# Minibinder substitutions against an antirepressor C-terminal domain

The target is the antirepressor protein C-terminal domain-containing protein from Eubacteriales.

Target sequence: MNYVYRYYDLFIDLHHSTNLRTTAKELDVPERRFVRFLLERRFVYRAPSGCVLPYAKSANDGLFCVRDYYRNGHTGSYTLVTPKGKLHFAGLRDLILVTV

Starting binder sequence: GSEQEAKFELAEELIDLIFENISEDELDEKVEKLFDKFDPLEESAVEVVYNLFMESVGIDDSSEEMERLFDRIIEKLKEYLEKKNQ

Modelled complex:
Amino acid sequence: MNYVYRYYDLFIDLHHSTNLRTTAKELDVPERRFVRFLLERRFVYRAPSGCVLPYAKSANDGLFCVRDYYRNGHTGSYTLVTPKGKLHFAGLRDLILVTV
Amino acid sequence: GSEQEAKFELAEELIDLIFENISEDELDEKVEKLFDKFDPLEESAVEVVYNLFMESVGIDDSSEEMERLFDRIIEKLKEYLEKKNQ
Repeated sequence: MNYVYRYYDLFIDLHHSTNLRTTAKELDVPERRFVRFLLERRFVYRAPSGCVLPYAKSANDGLFCVRDYYRNGHTGSYTLVTPKGKLHFAGLRDLILVTV
Repeated sequence: GSEQEAKFELAEELIDLIFENISEDELDEKVEKLFDKFDPLEESAVEVVYNLFMESVGIDDSSEEMERLFDRIIEKLKEYLEKKNQ
């Protein structure tokens, strides 16, 4: 069974970048496990502020985009997974699922 | 764990409450128990809770009710931290 058939069994939105929770839902994996996978495999790091941010390296090219926010006097950043990133992590779903 | 690890754990548990479909009264009770569990709380916990909200809820999943519960959590956290300064 090839990679394309597996995508048709999942509800992945390949037209929009989505936050980590929505991406995890689309991949049918637990959010906390997905985030732990990203941290352990060094796709992202968690800043002291709590932000999860992607490393600036070629292996991450196009997998994420970072947005800024302002809410009630607070500023910060959050990371979205791009359609390219979703396809990438869909191919790693088995590894995500065994992350404890 | 570390002081850093504790405030991330607190923030994760607080944000999870938004997804539990609980009333504001139930929210208040659970939030106060979490503050006691992780006491003493750092003022930087507010920033962490904001960032985790955007990570998990943000624009993609935000509803009027989720926004209201989040604002209530922040209000109570700030009140708790202010009481510690009295």

All structures and binding outcomes described here were predicted by computation, and none was measured.

## 1. Position 8

Changing the binder's Phe8 to Ile, in helix 1, was predicted to strengthen binding greatly. Phe had rested against target Arg46, Pro48 and Gly50, whereas Ile kept only Arg46. Elsewhere, binder Glu12 gained a salt bridge to target Arg32, and binder Gln4 and Asn51 gained hydrogen bonds to the target's Ala47 backbone and Ser49, respectively. The smaller hydrophobic side chain may have let the helix settle better. This variant became the baseline.

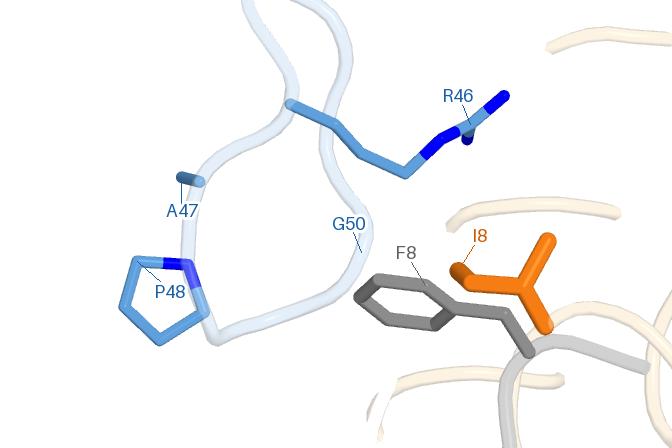
Phe8 to Ile beside target Arg46, Ala47, Pro48 and Gly50, with the old side chain gray, the new one orange and target residues blue. The close-ups each come from a single predicted structure, whose polar contacts are dashed; the description keeps to bonds found in a majority of the models.

## 2. Position 56

With Ser56 to Asp in helix 3, the modelled interface deteriorated sharply. Ser had hydrogen-bonded to target Glu31. Asp stayed against target Arg21 and gained a backbone hydrogen bond to Asn19, but put a negative charge near Glu31. Binder Glu55 was already close to that carboxylate, so the cluster of acids was probably unfavorable. Ser was kept.

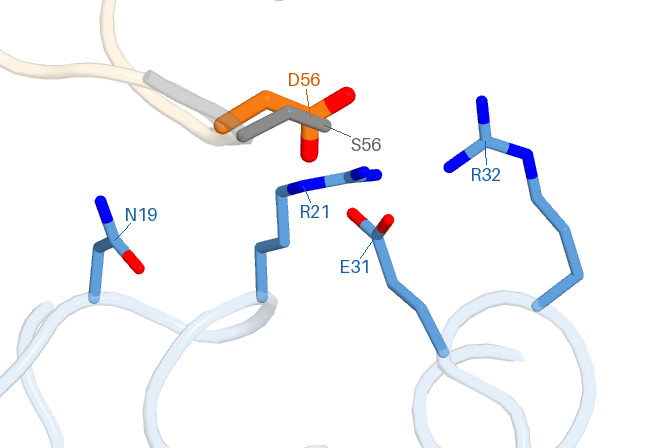
Ser56 to Asp, with target Asn19, Arg21, Glu31 and Arg32.

## 3. Position 12

Shortening Glu12 to Asp in helix 1 caused a large decrease in predicted affinity. Glu had lain along target Arg32 and formed a salt bridge with it, while Asp hardly reached it. Since the charge was unchanged, side-chain length was the likely issue. The baseline stood.

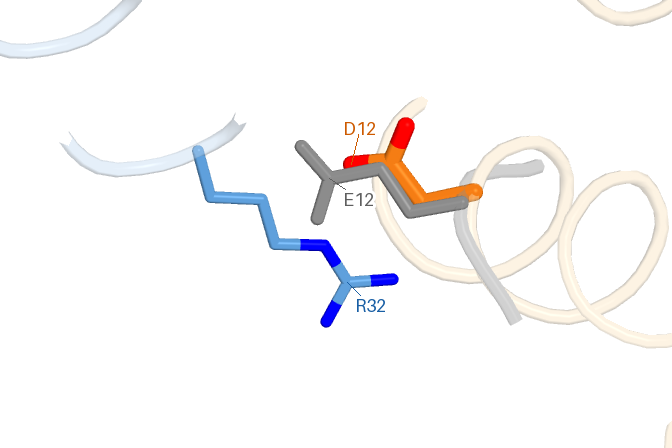
Glu12 to Asp, with target Arg32.

## 4. Position 71

The binder's Asp71 to Glu, in helix 4, was predicted to weaken binding and was not adopted. Glu preserved the salt bridge to target Arg71 and added a hydrogen bond to Asn72. However, binder Tyr50 lost contact with target Tyr69, and binder Asn51 lost a hydrogen bond to Ser49. The longer acid may have shifted the neighboring helix.

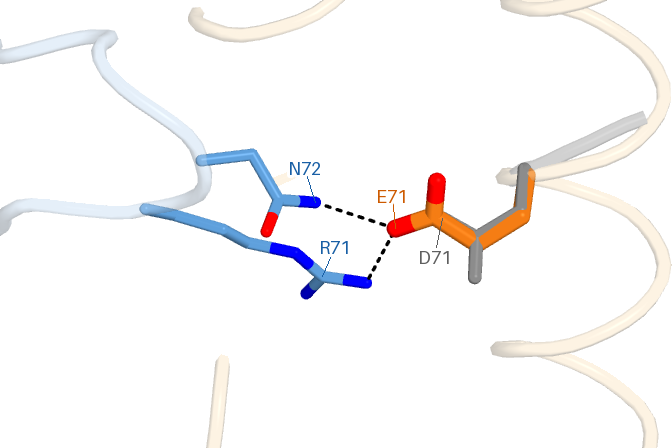
Binder Asp71 to Glu, with target Arg71 and Asn72.

## 5. Position 55

Predicted affinity decreased with Glu55 to Asp in helix 3. Asp remained against target Leu20, added a backbone hydrogen bond to Arg21 and no longer sat near Glu31, but it lost the salt bridge to Arg46. The shorter reach seemingly cost more than the relief from repulsion returned, and Glu stayed.

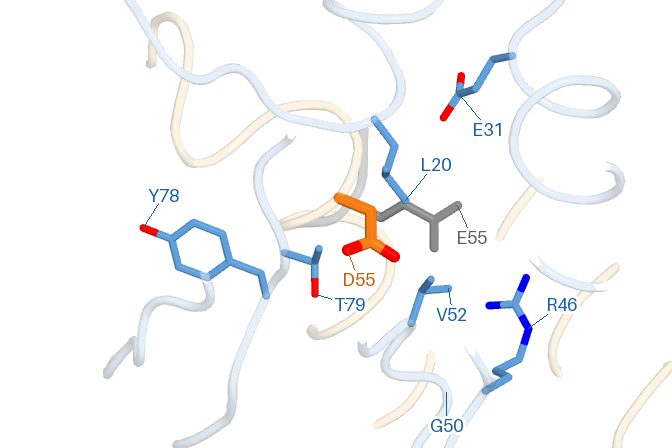
Glu55 to Asp, with target residues including Leu20, Glu31 and Arg46.

## 6. Position 8

Replacing Ile8 with Gln was predicted to be damaging. Gln still lay against target Arg46, but the hydrogen bonds that binder Gln4 and Asn51 had gained in variant 1 disappeared. A flexible, polar side chain may have seated helix 1 less well than a branched hydrophobic one. Ile was retained.

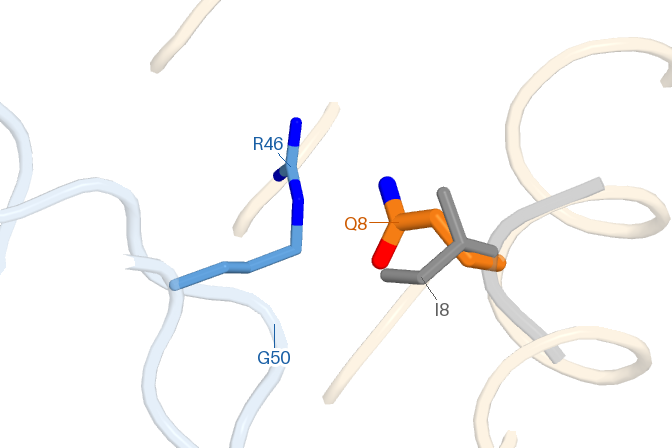
Ile8 to Gln, with target Arg46 and Gly50.

## 7. Positions 16, 48, 56 and 61

This variant combined Asp16 to Trp, Val48 to Lys, Ser56 to Arg and Asp61 to Trp, and was predicted to be severely damaging. The binder could no longer be placed reliably, so its new contacts were unknown. Previously, Asp16 had paired with target Arg32 and Ser56 with Glu31, while Val48 and Asp61 only grazed the target. Added bulk and positive charge may have suited this arginine-rich surface poorly, but no single substitution could be blamed. All were discarded.

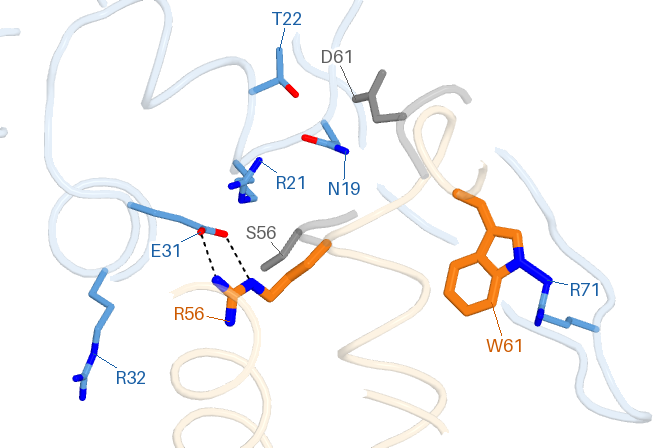
Ser56 to Arg and Asp61 to Trp, with target residues including Asn19, Arg21, Thr22 and Glu31.

## 8. Positions 51 and 59

With Asn51 to Ala in helix 3 and Ile59 to Ala in the following loop, the modelled interface improved. Ala51 gave up hydrogen bonds to target Ser49 and Tyr69 and nestled against Gly50 and Cys51. Ile59 had only brushed target Tyr69, whereas Ala59 contacted Tyr78 and Leu80 and made a backbone hydrogen bond to Tyr78. Binder Gly58 and Asp60 also bonded to target Asn19, and binder Glu55 paired with Arg32.

Smaller side chains may have allowed a closer approach, though their separate contributions were unresolved. Both entered the baseline.

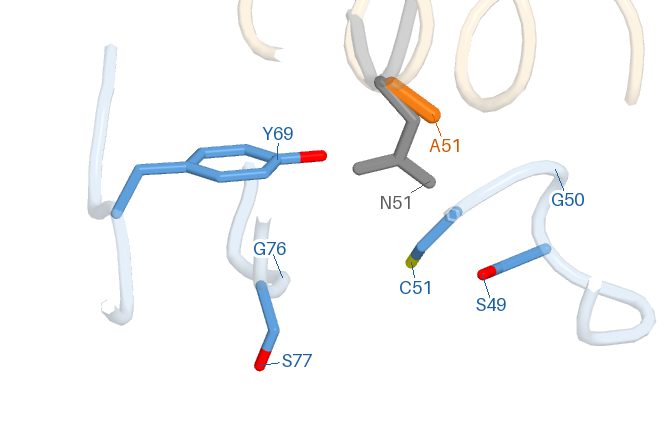
Asn51 to Ala, with target residues including Ser49, Gly50, Cys51 and Tyr69.

## 9. Position 50

Tyr50 to Asp, in helix 3, was predicted to weaken binding substantially. The ring had lain against target Tyr69, Arg71 and His74. Asp instead formed a salt bridge with Arg71 and a hydrogen bond with Asn72, which apparently could not replace the broad aromatic contact. Tyr remained in the baseline.

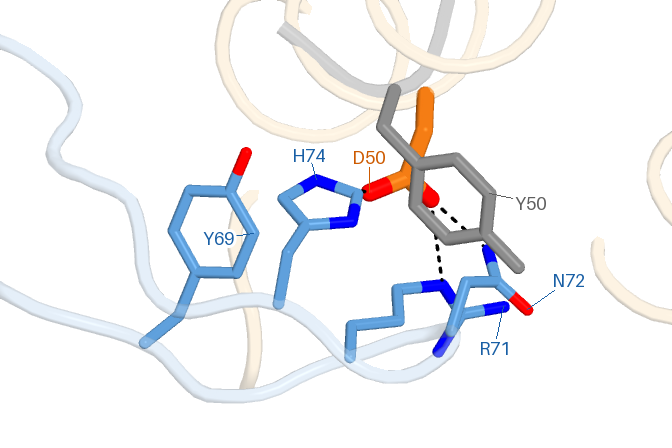
Tyr50 to Asp, with target Tyr69, Arg71, Asn72 and His74.

## 10. Positions 54, 55, 56 and 67

Together, Met54 to Phe, Glu55 to Gln and Ser56 to Asp in helix 3, plus Glu67 to Asp in helix 4, were predicted to be advantageous. Phe54 kept Met's contacts with target Tyr69 and Tyr78 and added Arg71. Gln55 lost the salt bridges to target Arg32 and Arg46 but hydrogen-bonded to Glu31, which Glu had faced with the same charge. Asp56 gave up Ser's bond to Glu31 and again brought a negative charge near it. Asp67 retained its salt bridge to target Arg71, adding side-chain packing and a backbone hydrogen bond.

Ser56 to Asp had been very damaging in the predictions for variant 2. Neutralizing position 55 may have made it acceptable here, or the other substitutions may have outweighed its cost. All four were carried forward.

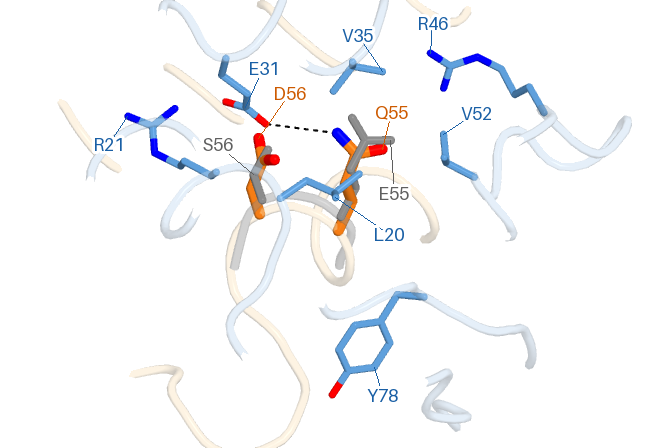
Glu55 to Gln and Ser56 to Asp, with target residues including Leu20, Arg21, Glu31 and Arg46.

## 11. Position 19

Predicted affinity decreased steeply on changing Phe19 to Ile in helix 1. Both residues contacted target Arg21, but with Ile, binder Asp16 lost its salt bridge to that arginine and binder Ala51 lost contact with Gly50. A flat ring, capable of a cation–π interaction, may have held Arg21 better. Phe was kept.

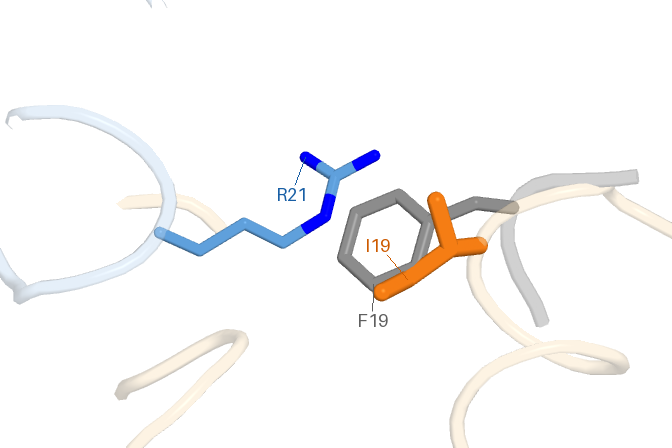
Phe19 to Ile, with target Arg21.

## 12. Positions 12, 52, 55 and 70

The modelled interface deteriorated drastically with Glu12 to Asp, Leu52 to Met, Gln55 to Tyr and Phe70 to Arg, and no dependable binding arrangement emerged. In the baseline, Glu12 had engaged target Arg32, Gln55 had met Leu20 and Glu31, Phe70 had lain against Arg71, and Leu52 was marginal. Asp12 had already fared badly alone, and an Arg at binder position 70 might have repelled target Arg71, but the effects could not be separated. The set was dropped.

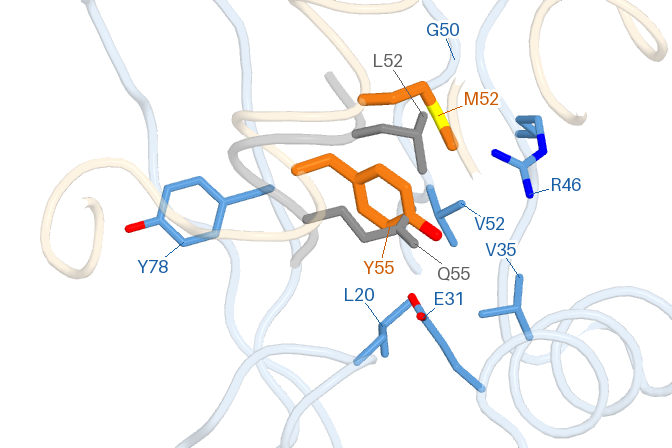
Gln55 to Tyr and Leu52 to Met, with target residues including Leu20, Glu31, Arg46 and Gly50.

## 13. Positions 35, 36, 39 and 48

Phe35 to Leu, Asp36 to Glu, Asp39 to Asn and Val48 to Ile were predicted to be tolerated, with essentially no change. The first three, in helix 2 and the next loop, had no persistent target contact before or after. In helix 3, Val48 had skimmed target Ser49, and Ile only skimmed Ser49 and Gly50. Such peripheral changes probably had little to act on, and the baseline was unchanged.

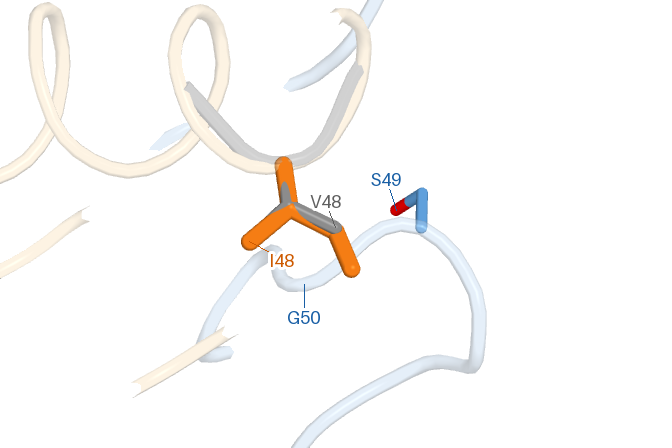
Val48 to Ile, with target Ser49 and Gly50.

## 14. Positions 8 and 21

Pairing Ile8 to Tyr with Asn21 to Gly was predicted to weaken binding. Tyr contacted target Gly50 as well as Arg46, and binder Glu12 gained a salt bridge to Arg46, but binder Gln4 lost its hydrogen bond to the Pro48 backbone. Loop position 21 stayed clear of the target. The result echoed the earlier preference for Ile over an aromatic ring, although Gly might also have loosened the binder. Neither was adopted.

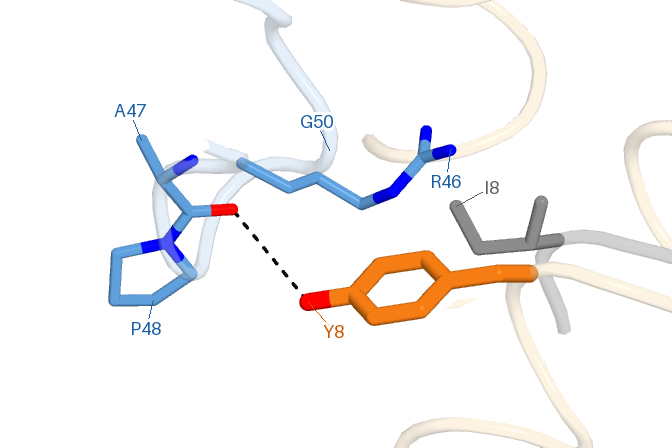
Ile8 to Tyr, with target Arg46, Ala47, Pro48 and Gly50.

## 15. Positions 50 and 51

Tyr50 to Lys with Ala51 to Asn brought a large decrease in predicted affinity. Lys kept contact with target His74 but lost Tyr's contact with Arg71 and hydrogen bond to Asn72. Asn51 regained a hydrogen bond to the target's Ser49 backbone, while binder Phe54 and Ala59 lost their interactions with Tyr78. Removing the ring was a plausible cause, as in variant 9, but Asn may have contributed. The baseline was retained.

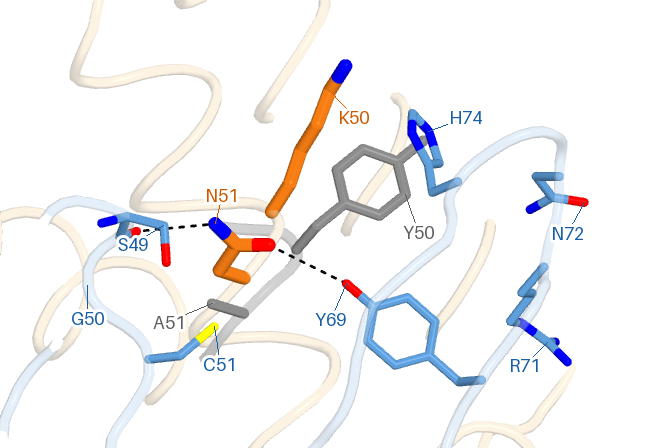
Ala51 to Asn and Tyr50 to Lys, with target residues including Ser49, Cys51, Arg71 and His74.

## 16. Position 19

Phe19 to Leu was predicted to be strongly damaging. Like Ile, Leu still touched target Arg21, and the same contacts from binder Asp16 to Arg21 and Ala51 to Gly50 were lost. The agreement between two aliphatic replacements suggested that the ring's shape or aromaticity mattered beyond hydrophobicity. Phe stayed.

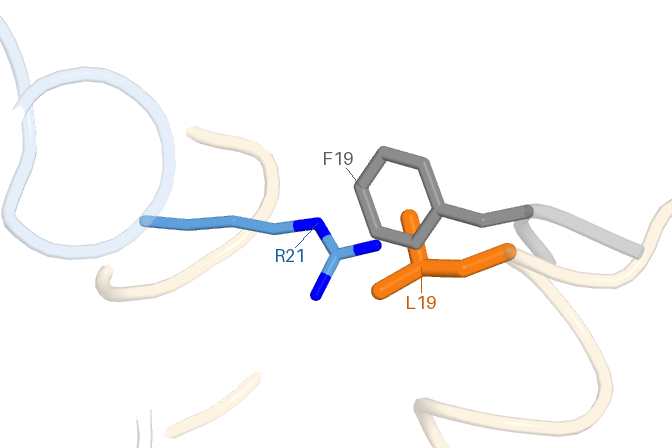
Phe19 to Leu, with target Arg21.

## 17. Position 47

Glu47 to Gln, in helix 3, left predicted affinity about level. Glu had made only glancing contact with target Ser49 and Tyr69. Gln sat against Ser49 and hydrogen-bonded to Tyr69, His74 and the Thr75 backbone. These contacts did not explain the absence of a gain, and Gln was not carried forward.

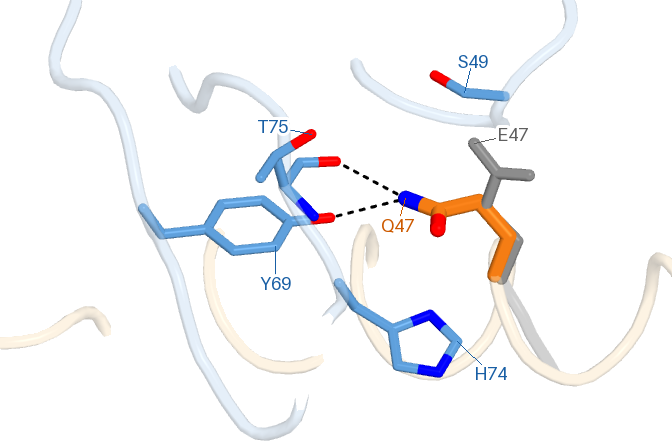
Glu47 to Gln, with target Ser49, Tyr69, His74 and Thr75.

## 18. Positions 8 and 51

Under Ile8 to Tyr and Ala51 to Trp, the modelled interface deteriorated greatly. Tyr8 added contact and a hydrogen bond with target Gly50. Trp51 left Gly50 and spread across target Cys51, Val52, Tyr69 and Tyr78. Meanwhile, binder Gln4 and Ala59 lost their hydrogen bonds to target Pro48 and Tyr78, respectively. The large rings may have displaced the binder despite touching more residues, though neither was tested alone. Both were discarded.

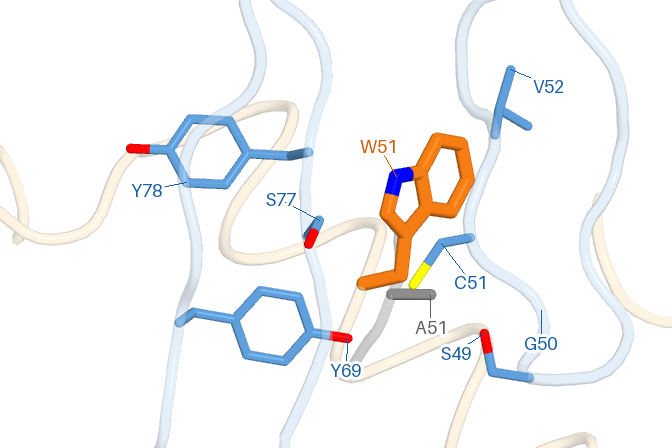
Ala51 to Trp, with target residues including Gly50, Cys51, Val52, Tyr69 and Tyr78.

## 19. Position 16

Asp16 to Asn, in helix 1, was predicted to be tolerated, with no clear gain or loss. Asn exchanged salt bridges to target Arg21 and Arg32 for a hydrogen bond to Arg21, and removed a negative charge from near Glu31. These effects may have cancelled. Asp remained.

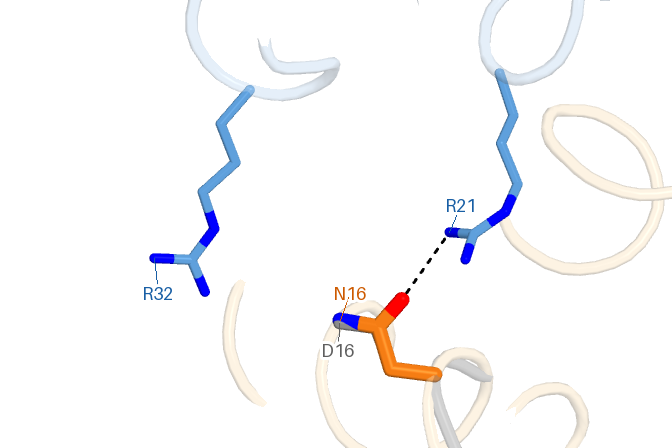
Asp16 to Asn, with target Arg21 and Arg32.

## The final design

Variant 10 was the best overall, with a confidently modelled interface and much stronger predicted binding than the start. It carried Phe8 to Ile, Asn51 to Ala, Met54 to Phe, Glu55 to Gln, Ser56 to Asp, Ile59 to Ala and Glu67 to Asp.

Final binder sequence: GSEQEAKIELAEELIDLIFENISEDELDEKVEKLFDKFDPLEESAVEVVYALFFQDVGADDSSEEMDRLFDRIIEKLKEYLEKKNQ

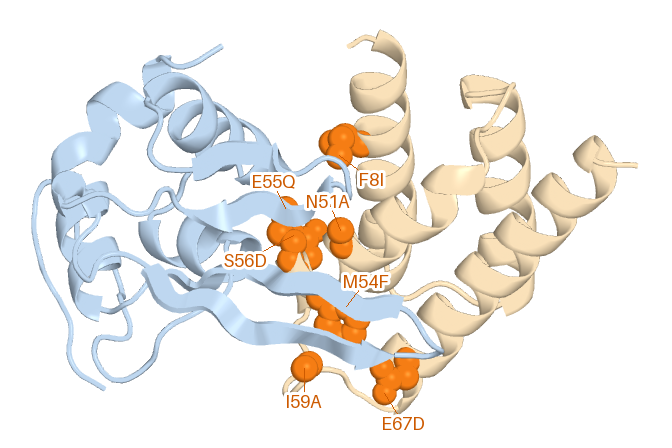
The whole final complex, with the target pale blue, the binder pale orange and side chains that differ from the start as orange spheres.

## What the predictions favored

Along helix 1, the predictions favored a compact hydrophobic Ile8 against target Arg46, a Glu12 long enough to reach Arg32, and an aromatic Phe19 against Arg21. Binder position 16 accepted either Asp or Asn.

Around target Tyr69, Arg71, His74 and Tyr78, they favored the binder's Tyr50 ring. Arg71 was also met by binder Phe54, Asp67, Phe70 and Asp71, with Asp preferred to Glu at the last of these. Small side chains at binder positions 51 and 59 were favored as a pair, while Phe54, Gln55, Asp56 and Asp67 were supported only as a group.

The predictions argued against acids at both binder positions 55 and 56 beside target Glu31, against shortening Glu12, and against removing the rings at 19 and 50. Variants with Gln or an aromatic residue at 8, or Trp at 51, also fared worse. Extra hydrogen bonds or salt bridges were an unreliable guide, and the favored side chains appeared to be those that fitted without disturbing neighboring contacts.